Client: The target is Arabidopsis thaliana early nodulin-like protein 19: KKYLVGDKKFWNPNINYTLWAQGKHFYVGDWLYFVFYRDQHNILEVNKADYEKCISNRPIRNYTRGAGRDIVPLYETRRYYLLDGRGGCVQGMKLDVLVETPPPPPPFTPPPPAQ

My starting antibody Fv is: VH: QVQLVQSGAEVKKPGASVKVSCKASGYTFTDLVMHWVRQAPGQGLEWMGRISFRLGRAKYAPRLQDRVTMTRDTSTSTVYMELSSLRSEDTAVYYCARDLGLVDLYWGQGTTVTVSS VL: DVVMTQSPLSLPVTLGQPASISCKSSQSLEDIFGIIFLNWFQQRPGQSPRRLIYWASKRDSGVPDRFSGSGSGTDFTLKISRVEAEDVGVYYCMQNLQEPYTFGQGTRLEIK

Folding the sequences together gives this model.
Amino acid sequence: KKYLVGDKKFWNPNINYTLWAQGKHFYVGDWLYFVFYRDQHNILEVNKADYEKCISNRPIRNYTRGAGRDIVPLYETRRYYLLDGRGGCVQGMKLDVLVETPPPPPPFTPPPPAQ
Amino acid sequence: QVQLVQSGAEVKKPGASVKVSCKASGYTFTDLVMHWVRQAPGQGLEWMGRISFRLGRAKYAPRLQDRVTMTRDTSTSTVYMELSSLRSEDTAVYYCARDLGLVDLYWGQGTTVTVSS
Amino acid sequence: DVVMTQSPLSLPVTLGQPASISCKSSQSLEDIFGIIFLNWFQQRPGQSPRRLIYWASKRDSGVPDRFSGSGSGTDFTLKISRVEAEDVGVYYCMQNLQEPYTFGQGTRLEIK
């Protein structure tokens, strides 16, 4: 599944991306799509501590390709911490998502868990 | 309430420069990209370029990039567009238009620039 | 540059009748996610332009229901279901997929 981060508000300051993510389930193989002016923002993955402090000078990965239409593919079952390293993080341009393994597609409804 | 107020009409001679201002009220600098669009009398709209208010970075339409300069003053929330080496075909209404990260677009009232000998 | 071509350039319409304006782009305005970077603007006489439609089909805030946009790829249409006197003006399509942003030539809507 493909997600437009921020929906019609795109990747911009003063948007609540925690609220945007609320009620969504992210699975391995999904992607996040970011739209922004290419000279204003970027998309960096950081560790949890840096995410909380908006530290962007040692990112795990830089997903920014320069066109302002960037994809973050969610290949791993873990939490991703994403932020804007060009001053937007302190203005709310940060997003944390938990990526899960999708439920198996059984031929029948799975039985209830054992007690 | 959001407002864009542009400077007043200008009359210029060929070869001169003009500098049009656009003052925004009530913004944070991180939310503002200002576009400039002009419209010659009886003609359509031409995008001239844009400036990121926070970063001060501008991008210009290739047709105009040798003659146009866009700047901003963070202390007064004002953007400026300067067009040099004016020609009669530069006679137009010049609009600023603010954009909040590709989301929302609001136009100033326009500034008439007349270039005549 | 992306060339935007409008037709017709002049559109006389009887009050209460529908109006339709075509815009064609020299390349697809649709991105990999399916977002269509096509906008429609209205410019009433003596006024600044006002955005009516974004993403080819979404009405901007405060735009009456009689305005609708459609199309994909390179072919787009703005429709006014019942033209009112206040709709007189020039209508422009504009692409913001890539810089320089470009406008169609404009369609002048007049009441006959």
């Amino acid at each position: 599944k493909k997600y437009l981060v921020g929906d019609k508000k795109f990747w911009n300051p003063n948007i609540n991306y925690t609220l945007w993510a609320q009620g969504k389930h992210f699975y391995v193989g999904d992607w996040l799509y970011f739209v922004f002016y290419r000279d204003q923002h970027n998309i960096l993955e950081v560790n949890k501590a840096d995410y909380e402090k908006c530290i962007s000078n040692r990112p795990i990965r830089n997903y920014t390709r320069g066109a302002g239409r960037d994809i973050v593919p969610l290949y791993e079952t873990r939490r991703y911490y994403l932020l804007d390293g060009r001053g937007g993080c302190v203005q709310g341009m940060k997003l944390d998502v938990l990526v899960e393994t999708p439920p198996p597609p059984p031929p029948f409804t799975p039985p209830p868990p054992a007690q | 309430q959001v407002q864009l107020v542009q400077s007043g009409a200008e009359v210029k001679k060929p070869g001169a420069s003009v500098k049009v201002s656009c003052k925004a009220s009530g913004y944070t600098f991180t939310d503002l990209v200002m576009h400039w669009v002009r419209q010659a009398p009886g003609q359509g709209l031409e995008w001239m370029g844009r400036i990121s208010f926070r970063l001060g970075r501008a991008k210009y339409a290739p047709r105009l990039q040798d003659r146009v300069t866009m700047t901003r003053d963070t202390s007064t929330s004002t953007v400026y567009m300067e067009l040099s080496s004016l020609r009669s075909e530069d006679t137009a209404v010049y609009y600023c238009a603010r954009d909040l990260g590709l989301v929302d677009l609001y136009w100033g009232q326009g500034t008439t620039v007349t270039v005549s000998s | 540059d992306v060339v935007m071509t409008q037709s017709p350039l002049s559109l006389p319409v009887t009050l209460g009748q529908p109006a339709s304006i075509s815009c064609k782009s020299s390349q697809s305005l649709e991105d990999i996610f399916g977002i269509i970077f096509l906008n429609w603007f209205q410019q009433r006489p003596g006024q600044s332009p006002r955005r009516l439609i974004y993403w080819a089909s979404k009405r901007d805030s405060g735009v009456p229901d009689r305005f609708s946009g459609s199309g994909s790829g390179t072919d787009f249409t703005l429709k006014i279901s019942r033209v009112e006197a206040e709709d007189v003006g020039v209508y422009y399509c504009m692409q913001n997929l890539q810089e320089p942003y470009t406008f169609g030539q404009g369609t002048r809507l007049e009441i006959k």

Where is the site?

Consultant: It spans target strands carrying Leu4, Tyr33 and Arg69, and loops around Phe10, Tyr37 and Arg86. Binder residues are marked heavy or light; the rest are the target's. Numbering is sequential along each chain. All structures and binding outcomes here are computer predictions, not measurements.

Client: What do heavy R50I and G101Y do?

Consultant: The prediction hardly moves, so neither is kept. Heavy Tyr101 adds contacts along Asn12, Pro13 and Asn14, while heavy position 50 loses its salt bridge to Asp39, which heavy Lys59 picks up. Gains and losses may cancel.

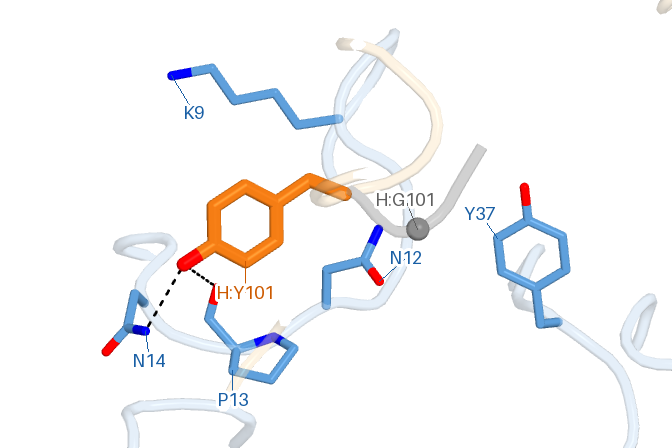
Heavy G101Y near Asn12, Pro13 and Asn14, with the old residue gray, the new orange and the target blue. In every panel, a dashed line is a polar contact in that particular model; the text goes by what most predictions agree on, which may be fewer bonds.

Client: And heavy R57I with light L97F?

Consultant: The pair is expected to help and enters the working design. Heavy Arg57 sits near Arg86, another positive charge; isoleucine instead rests against Asp39. Light Phe97 keeps the backbone hydrogen bond to Arg69 and adds packing there. Either could contribute.

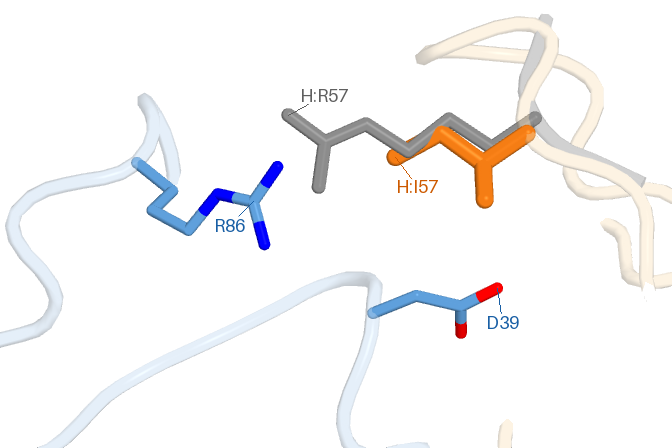
Heavy R57I beside Asp39 and Arg86.

Client: What about heavy D99E and L102F with light I32L?

Consultant: The calculation slightly favors them, and they carry forward. Heavy Phe102 adds Val35 to leucine's contacts with Phe10, Phe36 and Tyr37, plausibly filling this hydrophobic patch better. Heavy Glu99 holds Tyr37 as aspartate does, while light Leu32 gives up Trp31.

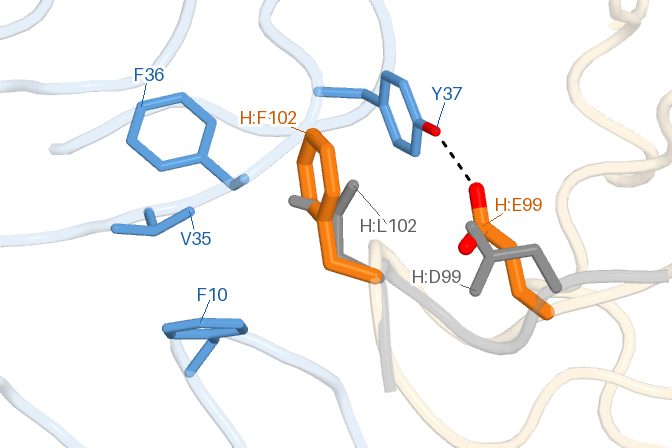
Heavy L102F and D99E with Phe10, Val35, Phe36 and Tyr37.

Client: How do heavy G101V and F102W fare with light F37Y?

Consultant: They come out about even, leaving the working design unchanged. Light Tyr37 gains a hydrogen bond to Arg69, perhaps offsetting two losses: heavy Val101 drops the backbone bond to Asn12, and heavy Trp102 leaves Val35 and Phe36.

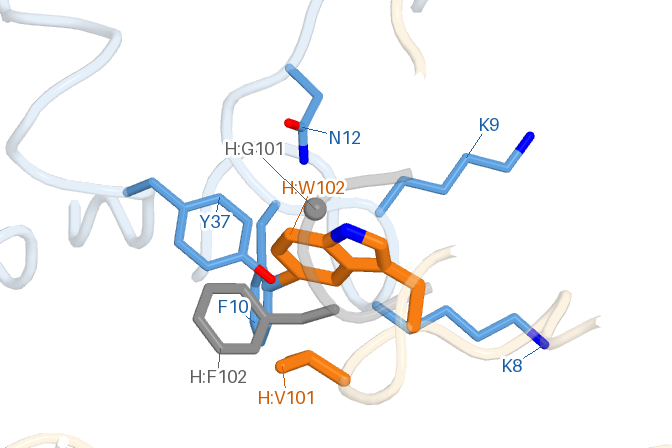
Heavy F102W and G101V near Phe10, Asn12 and Tyr37, with the old binder overlaid on the new pose.

Client: What happens with heavy V103R and L105F?

Consultant: They are expected to hurt and are dropped. Heavy Arg103 loses valine's packing against Lys9 and only grazes Lys8, while heavy position 105 makes no lasting contact either way. Two backbone bonds to Asn12 also disappear, which may matter.

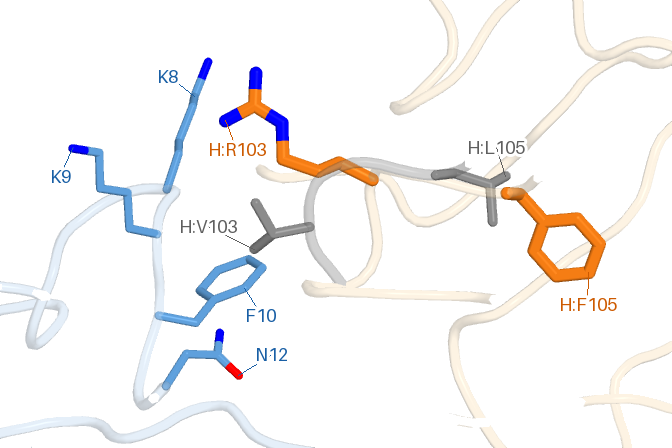
Heavy V103R and L105F, shown with Lys8, Lys9 and Asn12.

Client: And heavy L32A and G101N with light E99F?

Consultant: This trial is strongly disfavored and discarded. Heavy Asn101 still bonds to Asn12, heavy Ala32 still skims Gln40, and light Phe99 loses only a faint Tyr37 contact. Elsewhere heavy Ile57 and Val103 lose their packing, but the contacts don't fully explain so large a drop.

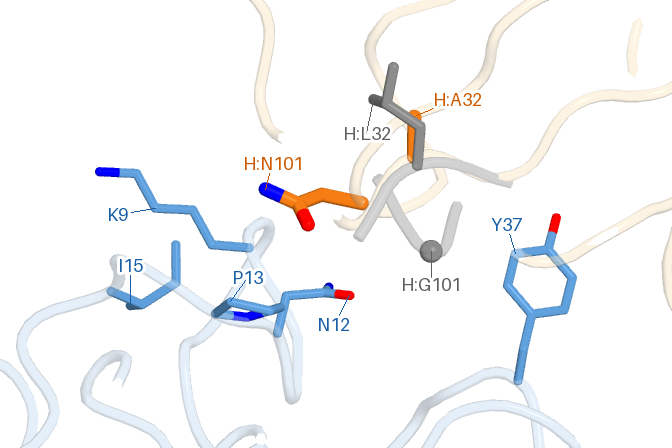
Heavy G101N and L32A, shown with Asn12, Pro13 and Tyr37.

Client: What of heavy S52G and V103R with light F37W?

Consultant: They are expected to help slightly and join the working design. Light Trp37 reaches Phe10 and Val35 as well as Arg69, so its larger ring may supply the gain. Heavy Gly52, like serine, only brushes Gln40. Heavy Arg103 keeps the Lys9 packing this time, suggesting its effect depends on context.

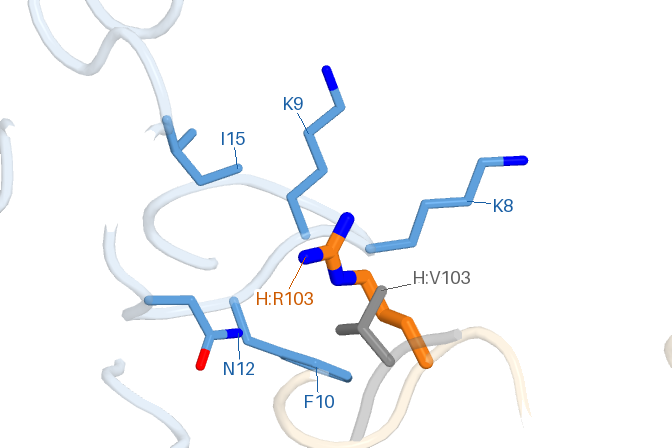
Heavy V103R near Lys8, Lys9 and Phe10.

Client: How about heavy G101R with light K58T and Y101D?

Consultant: The calculation is indifferent, so they are left out. Heavy Arg101 trades the Asn12 backbone bond for one to Pro13 and lies against Asn12 and Ile15, while heavy Arg103 leaves Lys9. Neither new light residue engages the target.

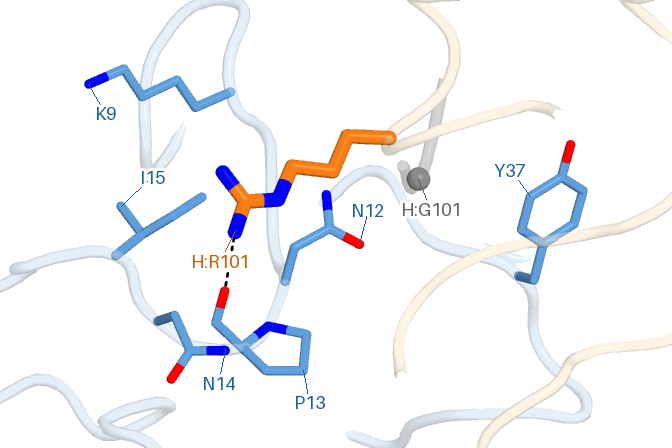
Heavy G101R beside Asn12, Pro13 and Ile15.

Client: And light I35V with N96D?

Consultant: These are expected to hurt greatly and aren't adopted. The shorter light Val35 no longer reaches Leu4, though light Asp96 retains the backbone bond to Arg69. Heavy Glu99 also releases Tyr37 and like charges approach elsewhere, suggesting a wider disturbance.

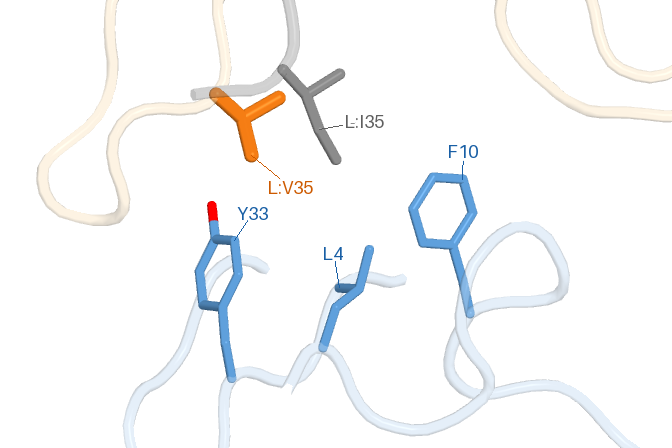
Light I35V with Leu4, Phe10 and Tyr33.

Client: What if heavy G52S and I57R and light F97L restore the starting residues?

Consultant: That is disfavored, so the working design stands. Heavy Ser52 bonds to Gln40, but heavy Arg57 again faces Arg86, and light Leu97 nearly loses Arg69. This fits the earlier gain without separating its two substitutions.

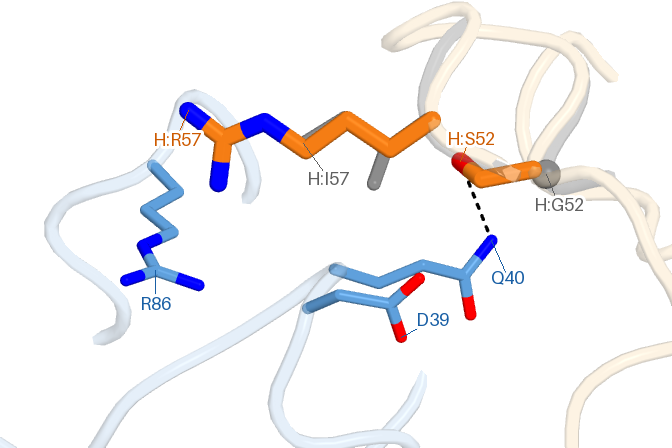
Heavy I57R and G52S near Asp39, Gln40 and Arg86.

Client: What comes of heavy G101N with light F33D and Y101H?

Consultant: The calculation disfavors them, and none stays. Light Asp33 forms a salt bridge with Lys2 but loses the ring's packing against Lys2 and Tyr3, possibly a poor exchange. Heavy Asn101 touches Asn12 without glycine's backbone bond; light His101 remains marginal.

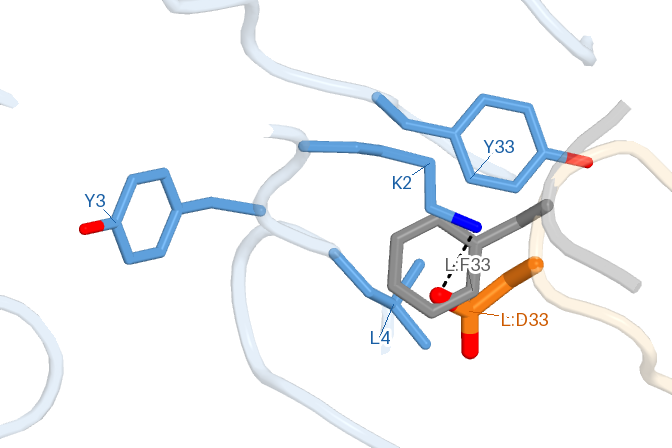
Light F33D beside Lys2, Tyr3, Leu4 and Tyr33.

Client: And heavy E99D and R103K with light F97L?

Consultant: They are expected to hurt and are set aside. Both heavy substitutions preserve their contacts, whereas light Leu97 again loses the backbone bond to Arg69. That makes it the likeliest cause, though it isn't isolated.

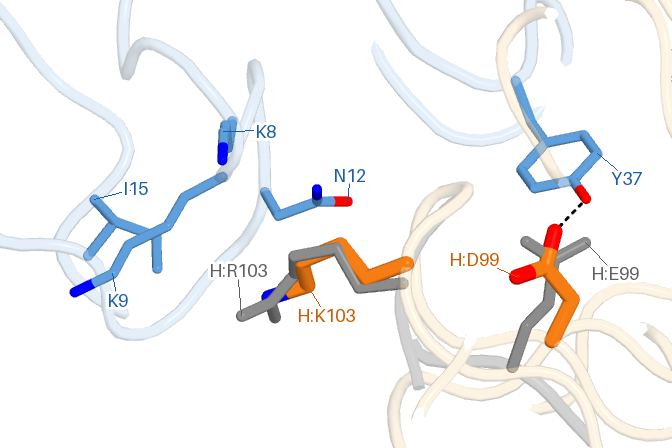
Heavy R103K and E99D with Lys9 and Tyr37.

Client: How do heavy L32A and L55F do with light Y101H?

Consultant: No real change is predicted, so they aren't retained. Heavy Phe55 covers Gln40 and Arg86 just as leucine does, and the other two positions are peripheral. New backbone bonds to Gln40 may balance lost contacts with Asn12 and Lys9.

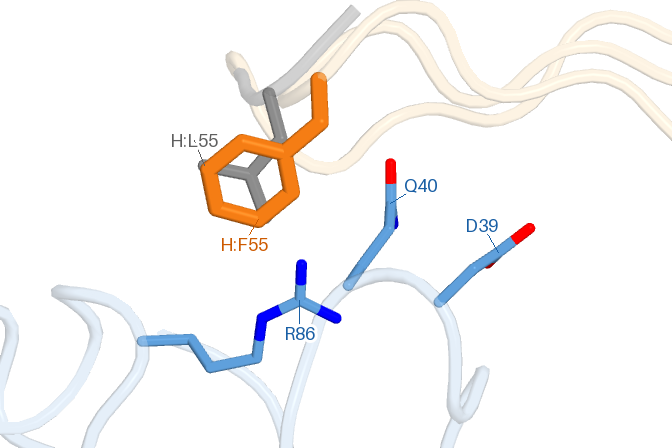
Heavy L55F near Gln40 and Arg86.

Client: What about heavy D31Y, V33I and F102W?

Consultant: They are slightly disfavored and not taken up. Each adds something: heavy Tyr31 reaches Gln91, heavy Ile33 reaches Gln40, and heavy Trp102 hydrogen-bonds to Tyr37. Yet bonds to Asn12, Gln40 and Arg69 vanish elsewhere, so the extra bulk may shift the fit.

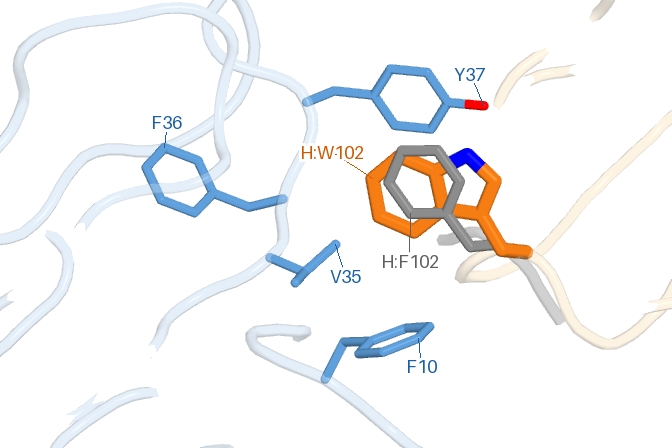
Heavy F102W with Phe10, Val35, Phe36 and Tyr37.

Client: Which design is best overall?

Consultant: The one carrying heavy S52G, R57I, D99E, L102F and V103R with light I32L, F37W and L97F. It is strongly favored over the start, with a confidently predicted interface: VH: QVQLVQSGAEVKKPGASVKVSCKASGYTFTDLVMHWVRQAPGQGLEWMGRIGFRLGIAKYAPRLQDRVTMTRDTSTSTVYMELSSLRSEDTAVYYCARELGFRDLYWGQGTTVTVSS VL: DVVMTQSPLSLPVTLGQPASISCKSSQSLEDLFGIIWLNWFQQRPGQSPRRLIYWASKRDSGVPDRFSGSGSGTDFTLKISRVEAEDVGVYYCMQNFQEPYTFGQGTRLEIK

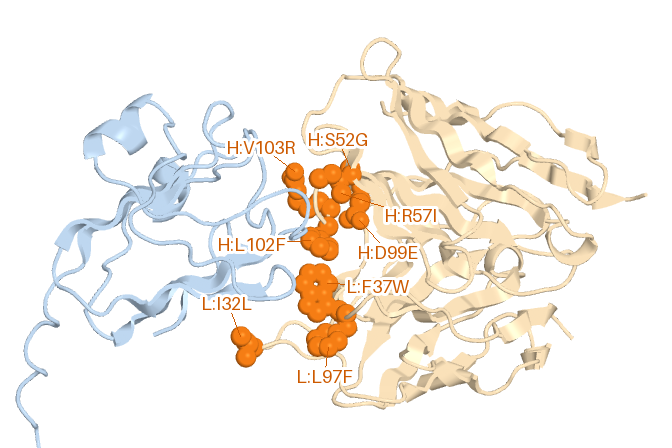
The final complex, target pale blue and binder pale orange, with changed side chains as orange spheres.

Client: So what does this target want?

Consultant: Substitutions come in groups, so individual preferences are inferences. The predictions favor aromatic rings over Phe10 and Val35, from heavy Phe102 and light Trp37, and an acidic hydrogen-bond partner for Tyr37, here heavy Glu99. They favor hydrophobic light Leu32, Phe33 and Ile35 across Leu4 and Tyr33, light Phe97 beside Arg69, and uncharged heavy Ile57 against Asp39. Heavy Gly101 suffices for the backbone bond to Asn12.

They argue against a positive charge at heavy 57, and against shrinking light 33, 35 or 97. Extra bulk at heavy 55, 101 or 102 brings no predicted gain, even where it adds contacts.